Phe91 is the residue to notice first on this target: an aromatic side chain on a strand, with Tyr93 on the same strand and the aliphatic Val16, Ile82 and Val84 also in the site. Around this greasy patch lie more polar neighbors, including His86, Tyr89 and a loop-and-helix stretch carrying the acidic Asp132, Asp134 and Glu135. The target is a bacterial 8-oxo-dGTP diphosphatase, an enzyme that clears an oxidized nucleotide before it can be built into DNA. The chain shown may be one domain of it.

Target sequence: MIYKKIPKDFSPKFQVVSCYLEYQGTLLFLHRPEHKSQGGKWGMPAGKVEAGETTEEALVREIKEEAGVEINKNKLHYLDKIAVRHSEYDFIYHMYKIELNEIPKIKINPAEHQDYKWATPQDALSLDLVTDLDECIKMYH

The binder is a nanobody, a single antibody domain that usually meets its target through three loops, CDR1, CDR2 and CDR3. Its residues are numbered straight along the chain shown, not by an antibody scheme.

Starting binder sequence: EVQLVESGGGLVQAGESLRLSCAASGSSSRIYEMGWYRQPPGKQREGVAAIEFMGITVYAESVKGRFAISKANAKNTVYLQMNSLRPEDTAVYYCKVKTSSGVYWGQGTQVTVSS

Structures here are computed, and every verdict on binding comes from a predicted score for the interface; nothing was measured. The starting design had no pose that the modelling could place with confidence. Each trial edited the best design so far, called the parent, and an edited design replaced the parent only if it was predicted to be better.

## Trial 1: isoleucine 56 to phenylalanine

The edit replaced a branched aliphatic side chain in CDR2 with a larger aromatic one. Predicted binding was weaker, so Ile56 stayed in the parent. Neither version had a trustworthy pose, so no contacts can be compared and the cause stays open.

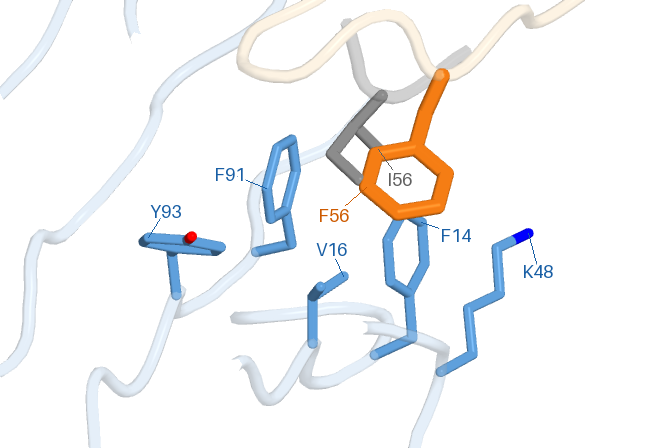
Isoleucine 56 to phenylalanine, with the old side chain gray, the new one orange and the target's Phe14, Val16, Lys48, Phe91 and Tyr93 blue. Each close-up shows one of several predicted models, with close polar atoms joined by dashes; a bond that most other predictions lack is treated as absent in the text.

## Trial 2: three edits in CDR1 and CDR2

Glutamate 33 to leucine removed a charge from CDR1, while glycine 55 to threonine and valine 58 to isoleucine added bulk to CDR2. Together they gave weaker predicted binding, and none was kept. With no reliable pose before or after, the result can't be traced to any one of the three.

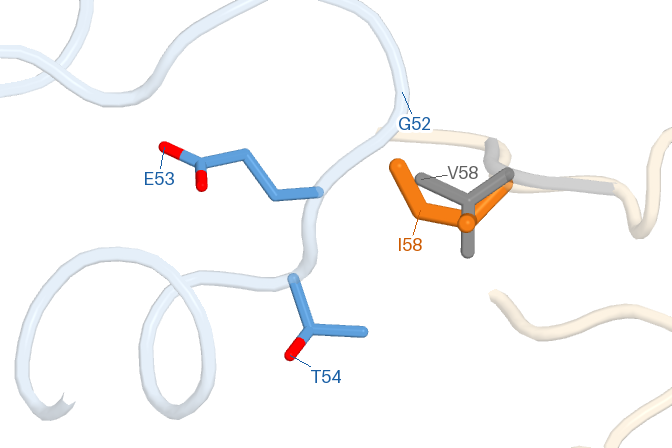
Valine 58 to isoleucine, with the old binder laid onto the new pose and the target's Gly52, Glu53 and Thr54 drawn.

## Trial 3: three edits in CDR2 and CDR3

This trial combined isoleucine 51 to serine, isoleucine 56 to methionine and lysine 98 to leucine. The first made a CDR2 position small and polar, the second swapped one hydrophobic side chain for a more flexible one, and the third took a positive charge out of CDR3. Predicted binding came out weaker, and the parent was unchanged. Again there was no dependable pose on either side, so the contacts offer no explanation.

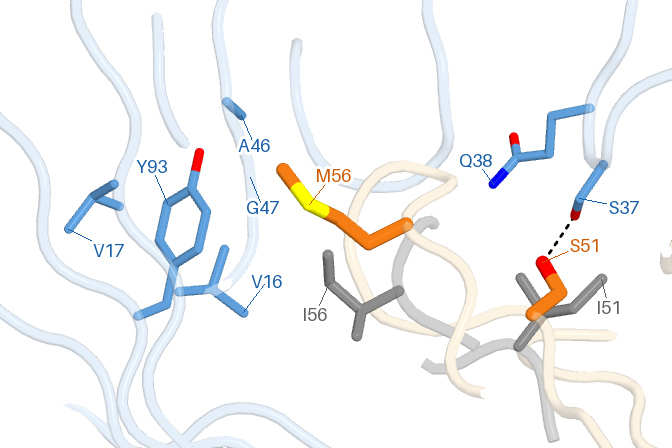
Isoleucine 56 to methionine and isoleucine 51 to serine, with the target's Val16, Val17, Ser37, Gln38, Ala46, Gly47 and Tyr93 drawn.

## Trial 4: four edits in CDR1 and CDR2

Serine 28 to threonine was a small change in CDR1. In CDR2, glutamate 52 to isoleucine removed a charge, phenylalanine 53 to isoleucine removed an aromatic ring, and valine 58 to leucine lengthened an aliphatic side chain. The set was predicted to bind more weakly than the parent and was dropped. Without a confident pose for either design, the four effects can't be separated.

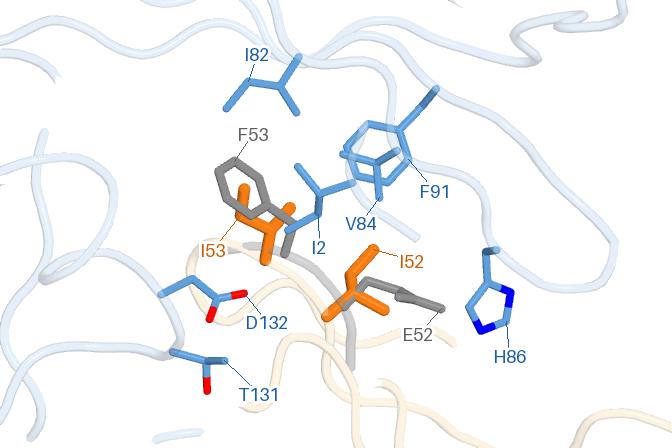
Phenylalanine 53 to isoleucine and glutamate 52 to isoleucine, with the target's Ile2, Ile82, Val84, His86, Phe91, Thr131 and Asp132 drawn.

## Trial 5: tyrosine 59 to leucine

At the end of CDR2, this edit exchanged a large aromatic side chain with a hydroxyl for a smaller aliphatic one. Predicted binding was stronger, and Leu59 entered the parent. The modelling now gave a usable pose, in which Leu59 only just reached the target's Ser37. So slight a contact doesn't explain the gain, and the lack of an earlier pose leaves nothing to compare it with.

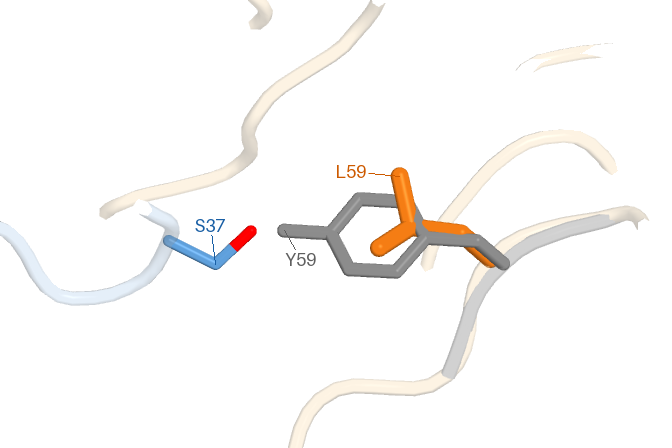
Tyrosine 59 to leucine, with the old binder laid onto the new pose and the target's Ser37 drawn.

## Trial 6: valine 58 to tyrosine

This single CDR2 edit put a large aromatic side chain where a small aliphatic one had been. Predicted binding was much weaker, and Val58 stayed. In the parent, Val58 had rested against the target's Tyr89; with Tyr58 the confident pose was gone. The bulkier side chain may not have fitted among its neighbors in this parent, though without a pose that is only an inference.

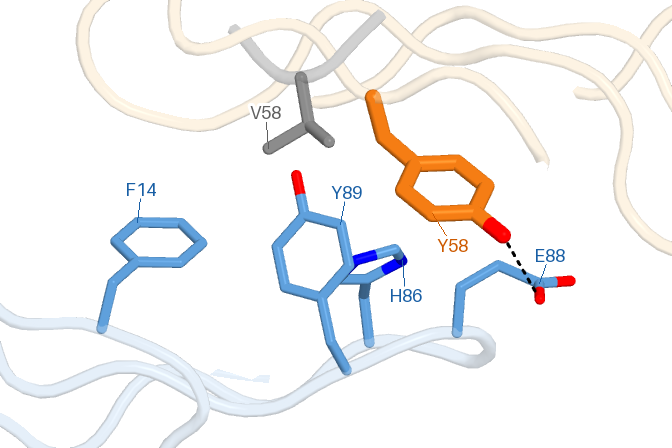
Valine 58 to tyrosine, with the target's Phe14, His86, Glu88 and Tyr89 drawn.

## Trial 7: three edits in CDR2 and CDR3

Glutamate 52 to leucine, valine 58 to tyrosine and threonine 99 to isoleucine were made together. Stronger predicted binding followed, and all three joined the parent. Glu52 had packed against the target's His86, Tyr89 and Phe91 and hydrogen-bonded to Tyr89; Leu52 kept only the packing on His86 and Phe91. Tyr58 now lay against His86, Glu88 and Tyr89, a wider footing than Val58 had on Tyr89 alone. Residue 99, in CDR3, had no lasting contact in either form. An uncharged Leu52 probably suits Phe91 better than a glutamate does, but the trial doesn't isolate it. Since tyrosine at 58 had failed alone, its value seems to depend on what surrounds it.

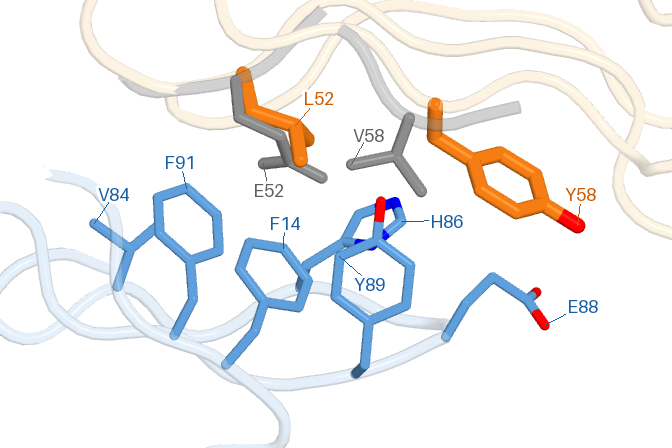
Glutamate 52 to leucine and valine 58 to tyrosine, with the target's Phe14, Val84, His86, Glu88, Tyr89 and Phe91 drawn.

## Trial 8: four edits across the three loops

The edits were tyrosine 32 to threonine in CDR1, leucine 52 to histidine and leucine 59 to isoleucine in CDR2, and lysine 98 to arginine in CDR3. Predicted binding was much weaker, and the parent kept its residues. Tyr32 had packed on the target's Met1 and Ile2, while Thr32 reached only Ile2, as might be expected of a smaller side chain. His52 kept the packing on His86 and Phe91 and added hydrogen bonds to His86 and Tyr89. Ile59 grazed Ser37 just as Leu59 had, and Arg98 lost a marginal contact with Arg85. These changes look too modest to account for so large a drop.

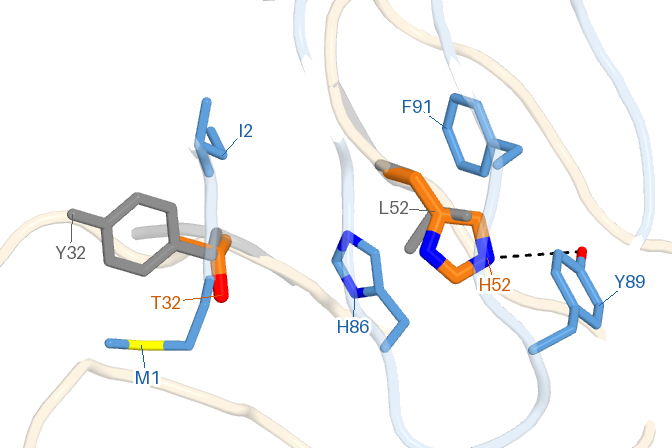
Leucine 52 to histidine and tyrosine 32 to threonine, with the target's Met1, Ile2, His86, Tyr89 and Phe91 drawn.

## Trial 9: three edits in CDR2 and CDR3

Here alanine 50 to leucine, phenylalanine 53 to isoleucine and serine 100 to lysine were combined. The result was much weaker predicted binding, and none was carried forward. Phe53 had packed on the target's Ile2, Ile82, Val84, Tyr93 and Asp132; Ile53 touched only Ile2 and Val84, plausibly because it is smaller and lacks the ring. Leu50 gained a faint contact with Glu88 beside the one with His86, and Lys100 lost a marginal touch on Met1. Elsewhere, Met54 no longer packed on Leu133, nor Tyr58 on Glu88. The shrinking contact at 53 is the most visible loss, but the edits came as a group.

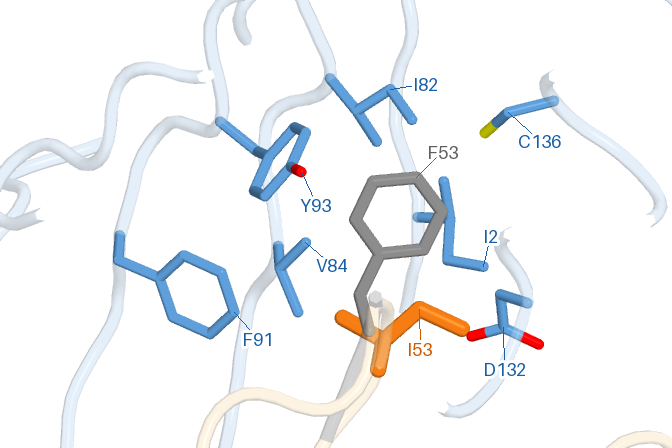
Phenylalanine 53 to isoleucine, with the target's Ile2, Ile82, Val84, Phe91, Tyr93, Asp132 and Cys136 drawn.

## Trial 10: three edits in CDR2 and CDR3

Glycine 55 to tyrosine, lysine 98 to leucine and serine 100 to glycine went in together, and predicted binding was much weaker. The parent stood. Its Gly55 had formed a backbone-to-backbone hydrogen bond with the target's Thr131, while Lys98 and Ser100 made only marginal contacts, both including Met1. The edited design had no confident pose. A bulky side chain at 55 may disturb the close backbone approach, though the other two edits could have contributed.

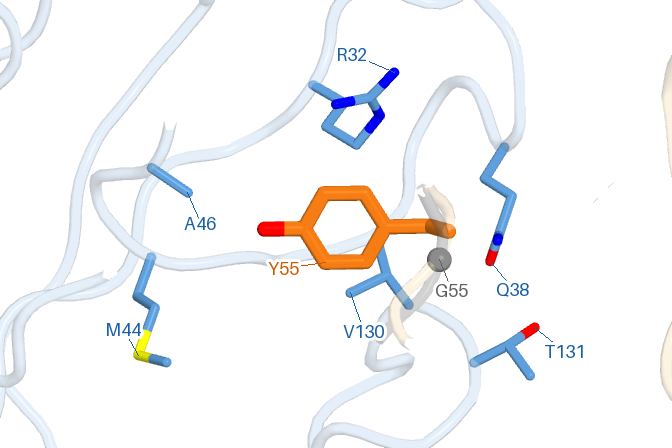
Glycine 55 to tyrosine, with the target's Arg32, Gln38, Met44, Ala46, Val130 and Thr131 drawn.

## Trial 11: four edits in CDR2 and CDR3

This set held leucine 52 to tyrosine, phenylalanine 53 to aspartate, leucine 59 to tryptophan and serine 100 to glycine. Much weaker predicted binding was the outcome, and all four were discarded. The parent's packing of Leu52 on His86 and Phe91, and of Phe53 on its mostly hydrophobic surroundings, could no longer be placed with confidence. A negative charge at 53 would sit poorly among Ile2, Ile82 and Val84, which is a likely contributor but not one this trial isolates.

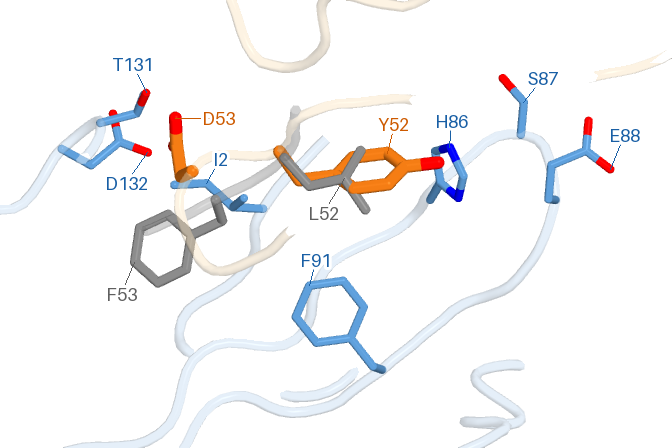
Phenylalanine 53 to aspartate and leucine 52 to tyrosine, with the variant laid onto the earlier design's pose and the target's Ile2, His86, Ser87, Glu88, Phe91, Thr131 and Asp132 drawn.

## Trial 12: threonine 57 to glutamate

One CDR2 edit replaced a small polar side chain with a longer, negatively charged one. Predicted binding was much weaker, and Thr57 remained. Locally the contacts looked richer: Thr57 had only packed on the target's Ser37, whereas Glu57 also hydrogen-bonded to it, and the backbone at 57 hydrogen-bonded to Tyr89. Leu52 gained packing on Tyr89 as well. Farther off, Tyr32 lost its packing on Met1, and hydrogen bonds from Glu33 to Ser87 and from Tyr37 to Glu88 disappeared. The contacts pull both ways and don't settle the cause.

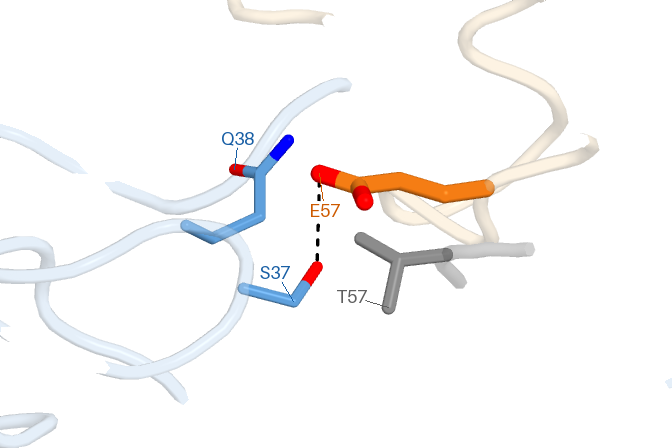
Threonine 57 to glutamate, with the target's Ser37 and Gln38 drawn.

## Trial 13: isoleucine 51 to histidine

The edit put a polar ring in place of an aliphatic side chain in CDR2. Predicted binding became much weaker, leaving Ile51 in the parent. Ile51 had packed against the target's Gln38, and with His51 no confident pose remained. The position probably prefers a hydrophobic side chain to a polar one.

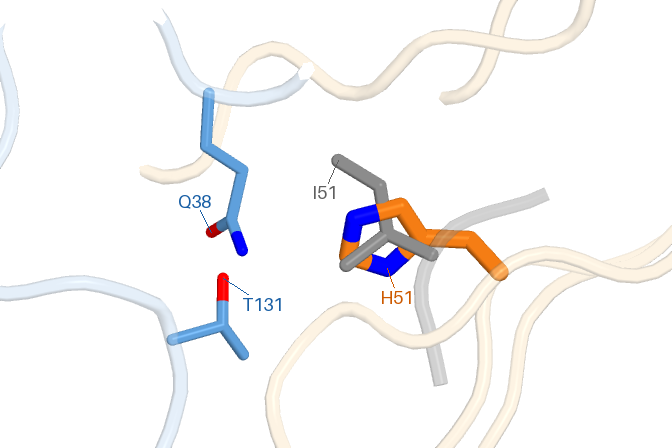
Isoleucine 51 to histidine, with the target's Gln38 and Thr131 drawn.

## Trial 14: isoleucine 56 to leucine

This edit only moved the branch point of an aliphatic side chain. Predicted binding was essentially unchanged, and the parent kept Ile56. Both residues packed on the target's Val16, Phe91 and Tyr93. The likely reason is simple: the two side chains match in size and hydrophobicity.

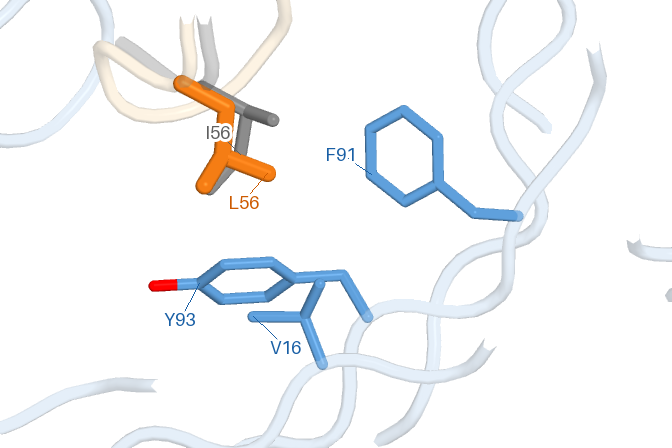
Isoleucine 56 to leucine, with the target's Val16, Phe91 and Tyr93 drawn.

## Trial 15: glycine 55 to serine

Here the edit added just a small polar side chain in CDR2. Even so, predicted binding was much weaker, and Gly55 stayed. The parent's backbone-to-backbone hydrogen bond with the target's Thr131 was lost along with the confident pose. Being a lone edit, this one points to position 55 itself, where there may be little room for any side chain.

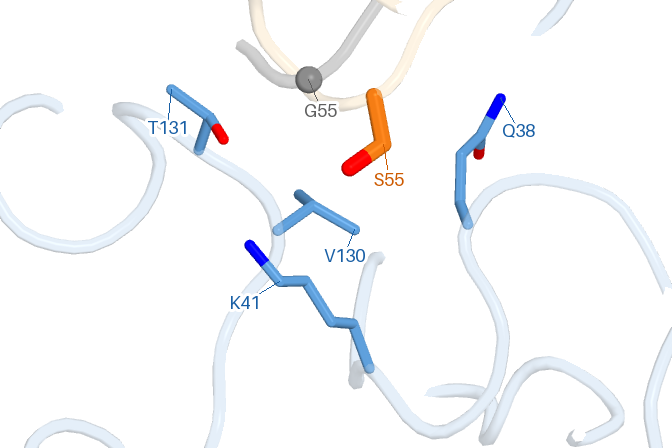
Glycine 55 to serine, with the target's Gln38, Lys41, Val130 and Thr131 drawn.

## Trial 16: three edits in CDR2 and CDR3

Methionine 54 to isoleucine, threonine 57 to asparagine and lysine 98 to aspartate were tried as a set. It was predicted to bind much more weakly, and the parent was retained. Met54 had packed on the target's Tyr93, Asp132, Leu133 and Cys136, with a backbone hydrogen bond to Asp132; no confident pose survived the edits. Isoleucine is shorter than methionine and may fill that space less well, but the changes at 57 and 98 are equally open to blame.

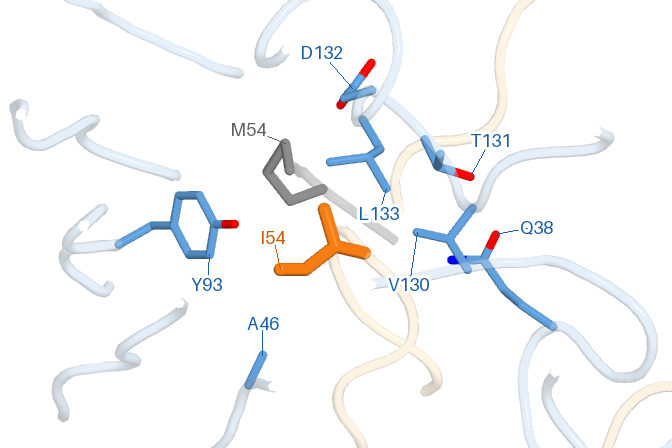
Methionine 54 to isoleucine, with the target's Gln38, Ala46, Tyr93, Val130, Thr131, Asp132 and Leu133 drawn.

## Trial 17: methionine 54 to arginine

At the same CDR2 position, this edit swapped a flexible hydrophobic side chain for a long, positively charged one. Much weaker predicted binding resulted, and Met54 was kept. The confident pose vanished, taking with it the packing on Tyr93, Asp132, Leu133 and Cys136. A charge is probably costly beside Leu133 and Tyr93, even with the acidic Asp132 nearby.

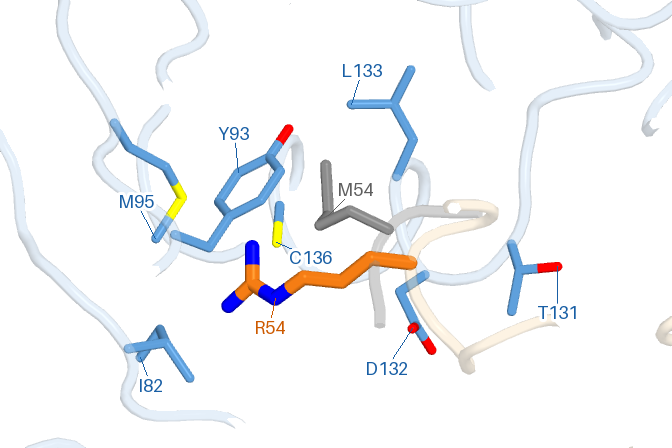
Methionine 54 to arginine, with the variant laid onto the earlier design's pose and the target's Ile82, Tyr93, Met95, Thr131, Asp132, Leu133 and Cys136 drawn.

## Trial 18: four edits in CDR2 and CDR3

The edits were phenylalanine 53 to tyrosine, threonine 57 to glutamate, lysine 96 to asparagine and lysine 98 to proline. Predicted binding was stronger, and all four entered the parent. Tyr53 kept every packing partner of Phe53. Glu57 hydrogen-bonded to the target's Ser37, and its backbone to Tyr89. In CDR3, Asn96 lost the hydrogen bond Lys96 had made to Ser87, and Pro98 only grazed Met1. In CDR1, the unedited Arg30 gained a salt bridge with Asp134 and packing on Glu135, to which Tyr32 now hydrogen-bonded. The opposite charges of Arg30 and Asp134 may have helped. Glutamate at 57 had failed alone, so the gain belongs to the combination.

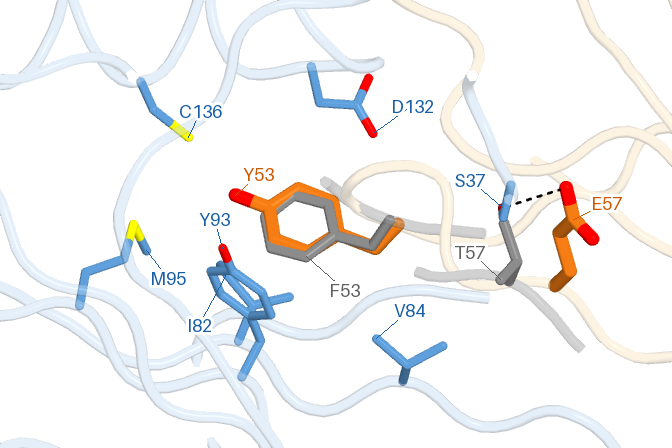
Phenylalanine 53 to tyrosine and threonine 57 to glutamate, with the target's Ser37, Ile82, Val84, Tyr93, Met95, Asp132 and Cys136 drawn.

## The best design

The design from trial 18 was the best overall, with predicted binding much stronger than the start's and a confident modelled interface. It carries eight edits, at positions 52, 53, 57, 58, 59, 96, 98 and 99.

Final binder sequence: EVQLVESGGGLVQAGESLRLSCAASGSSSRIYEMGWYRQPPGKQREGVAAILYMGIEYLAESVKGRFAISKANAKNTVYLQMNSLRPEDTAVYYCNVPISSGVYWGQGTQVTVSS

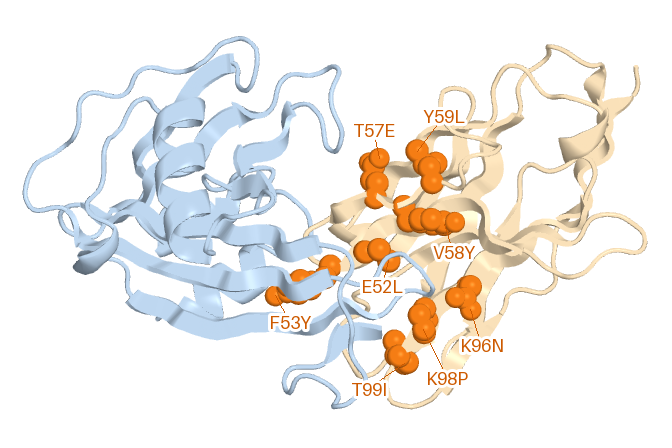
The whole final complex, with the target pale blue, the binder pale orange and the side chains that differ from the start shown as orange spheres.

## What this target wants from a binder

The predictions favor a CDR2 that covers the hydrophobic patch. Position 53 calls for an aromatic side chain: phenylalanine and tyrosine both packed on Ile2, Ile82, Val84 and Tyr93, while groups containing isoleucine or aspartate there did worse. Position 54 favors methionine, and arginine alone was very costly. Position 56 accepts isoleucine or leucine against Val16 and Phe91. Leucine at 52 suits His86 and Phe91, though it was never tested alone. Isoleucine at 51 is better kept than made histidine, and glycine at 55 better left bare, since even serine was predicted to hurt badly.

Around that core, polar and charged groups have their place. In the final model, Arg30 forms salt bridges with Asp132 and Asp134, Tyr32 hydrogen-bonds to Glu135, Glu33 to the backbone of Met1, and Asn73, in the framework, to Thr131.

Some positions depend on their company. Tyrosine at 58 and glutamate at 57 each failed alone, yet each was part of a better design later. Leucine at 59 helped by itself for reasons the contacts don't show, and the CDR3 edits were never isolated. What the predictions warn against most clearly is a charge at 54, a polar ring at 51 or any side chain at 55.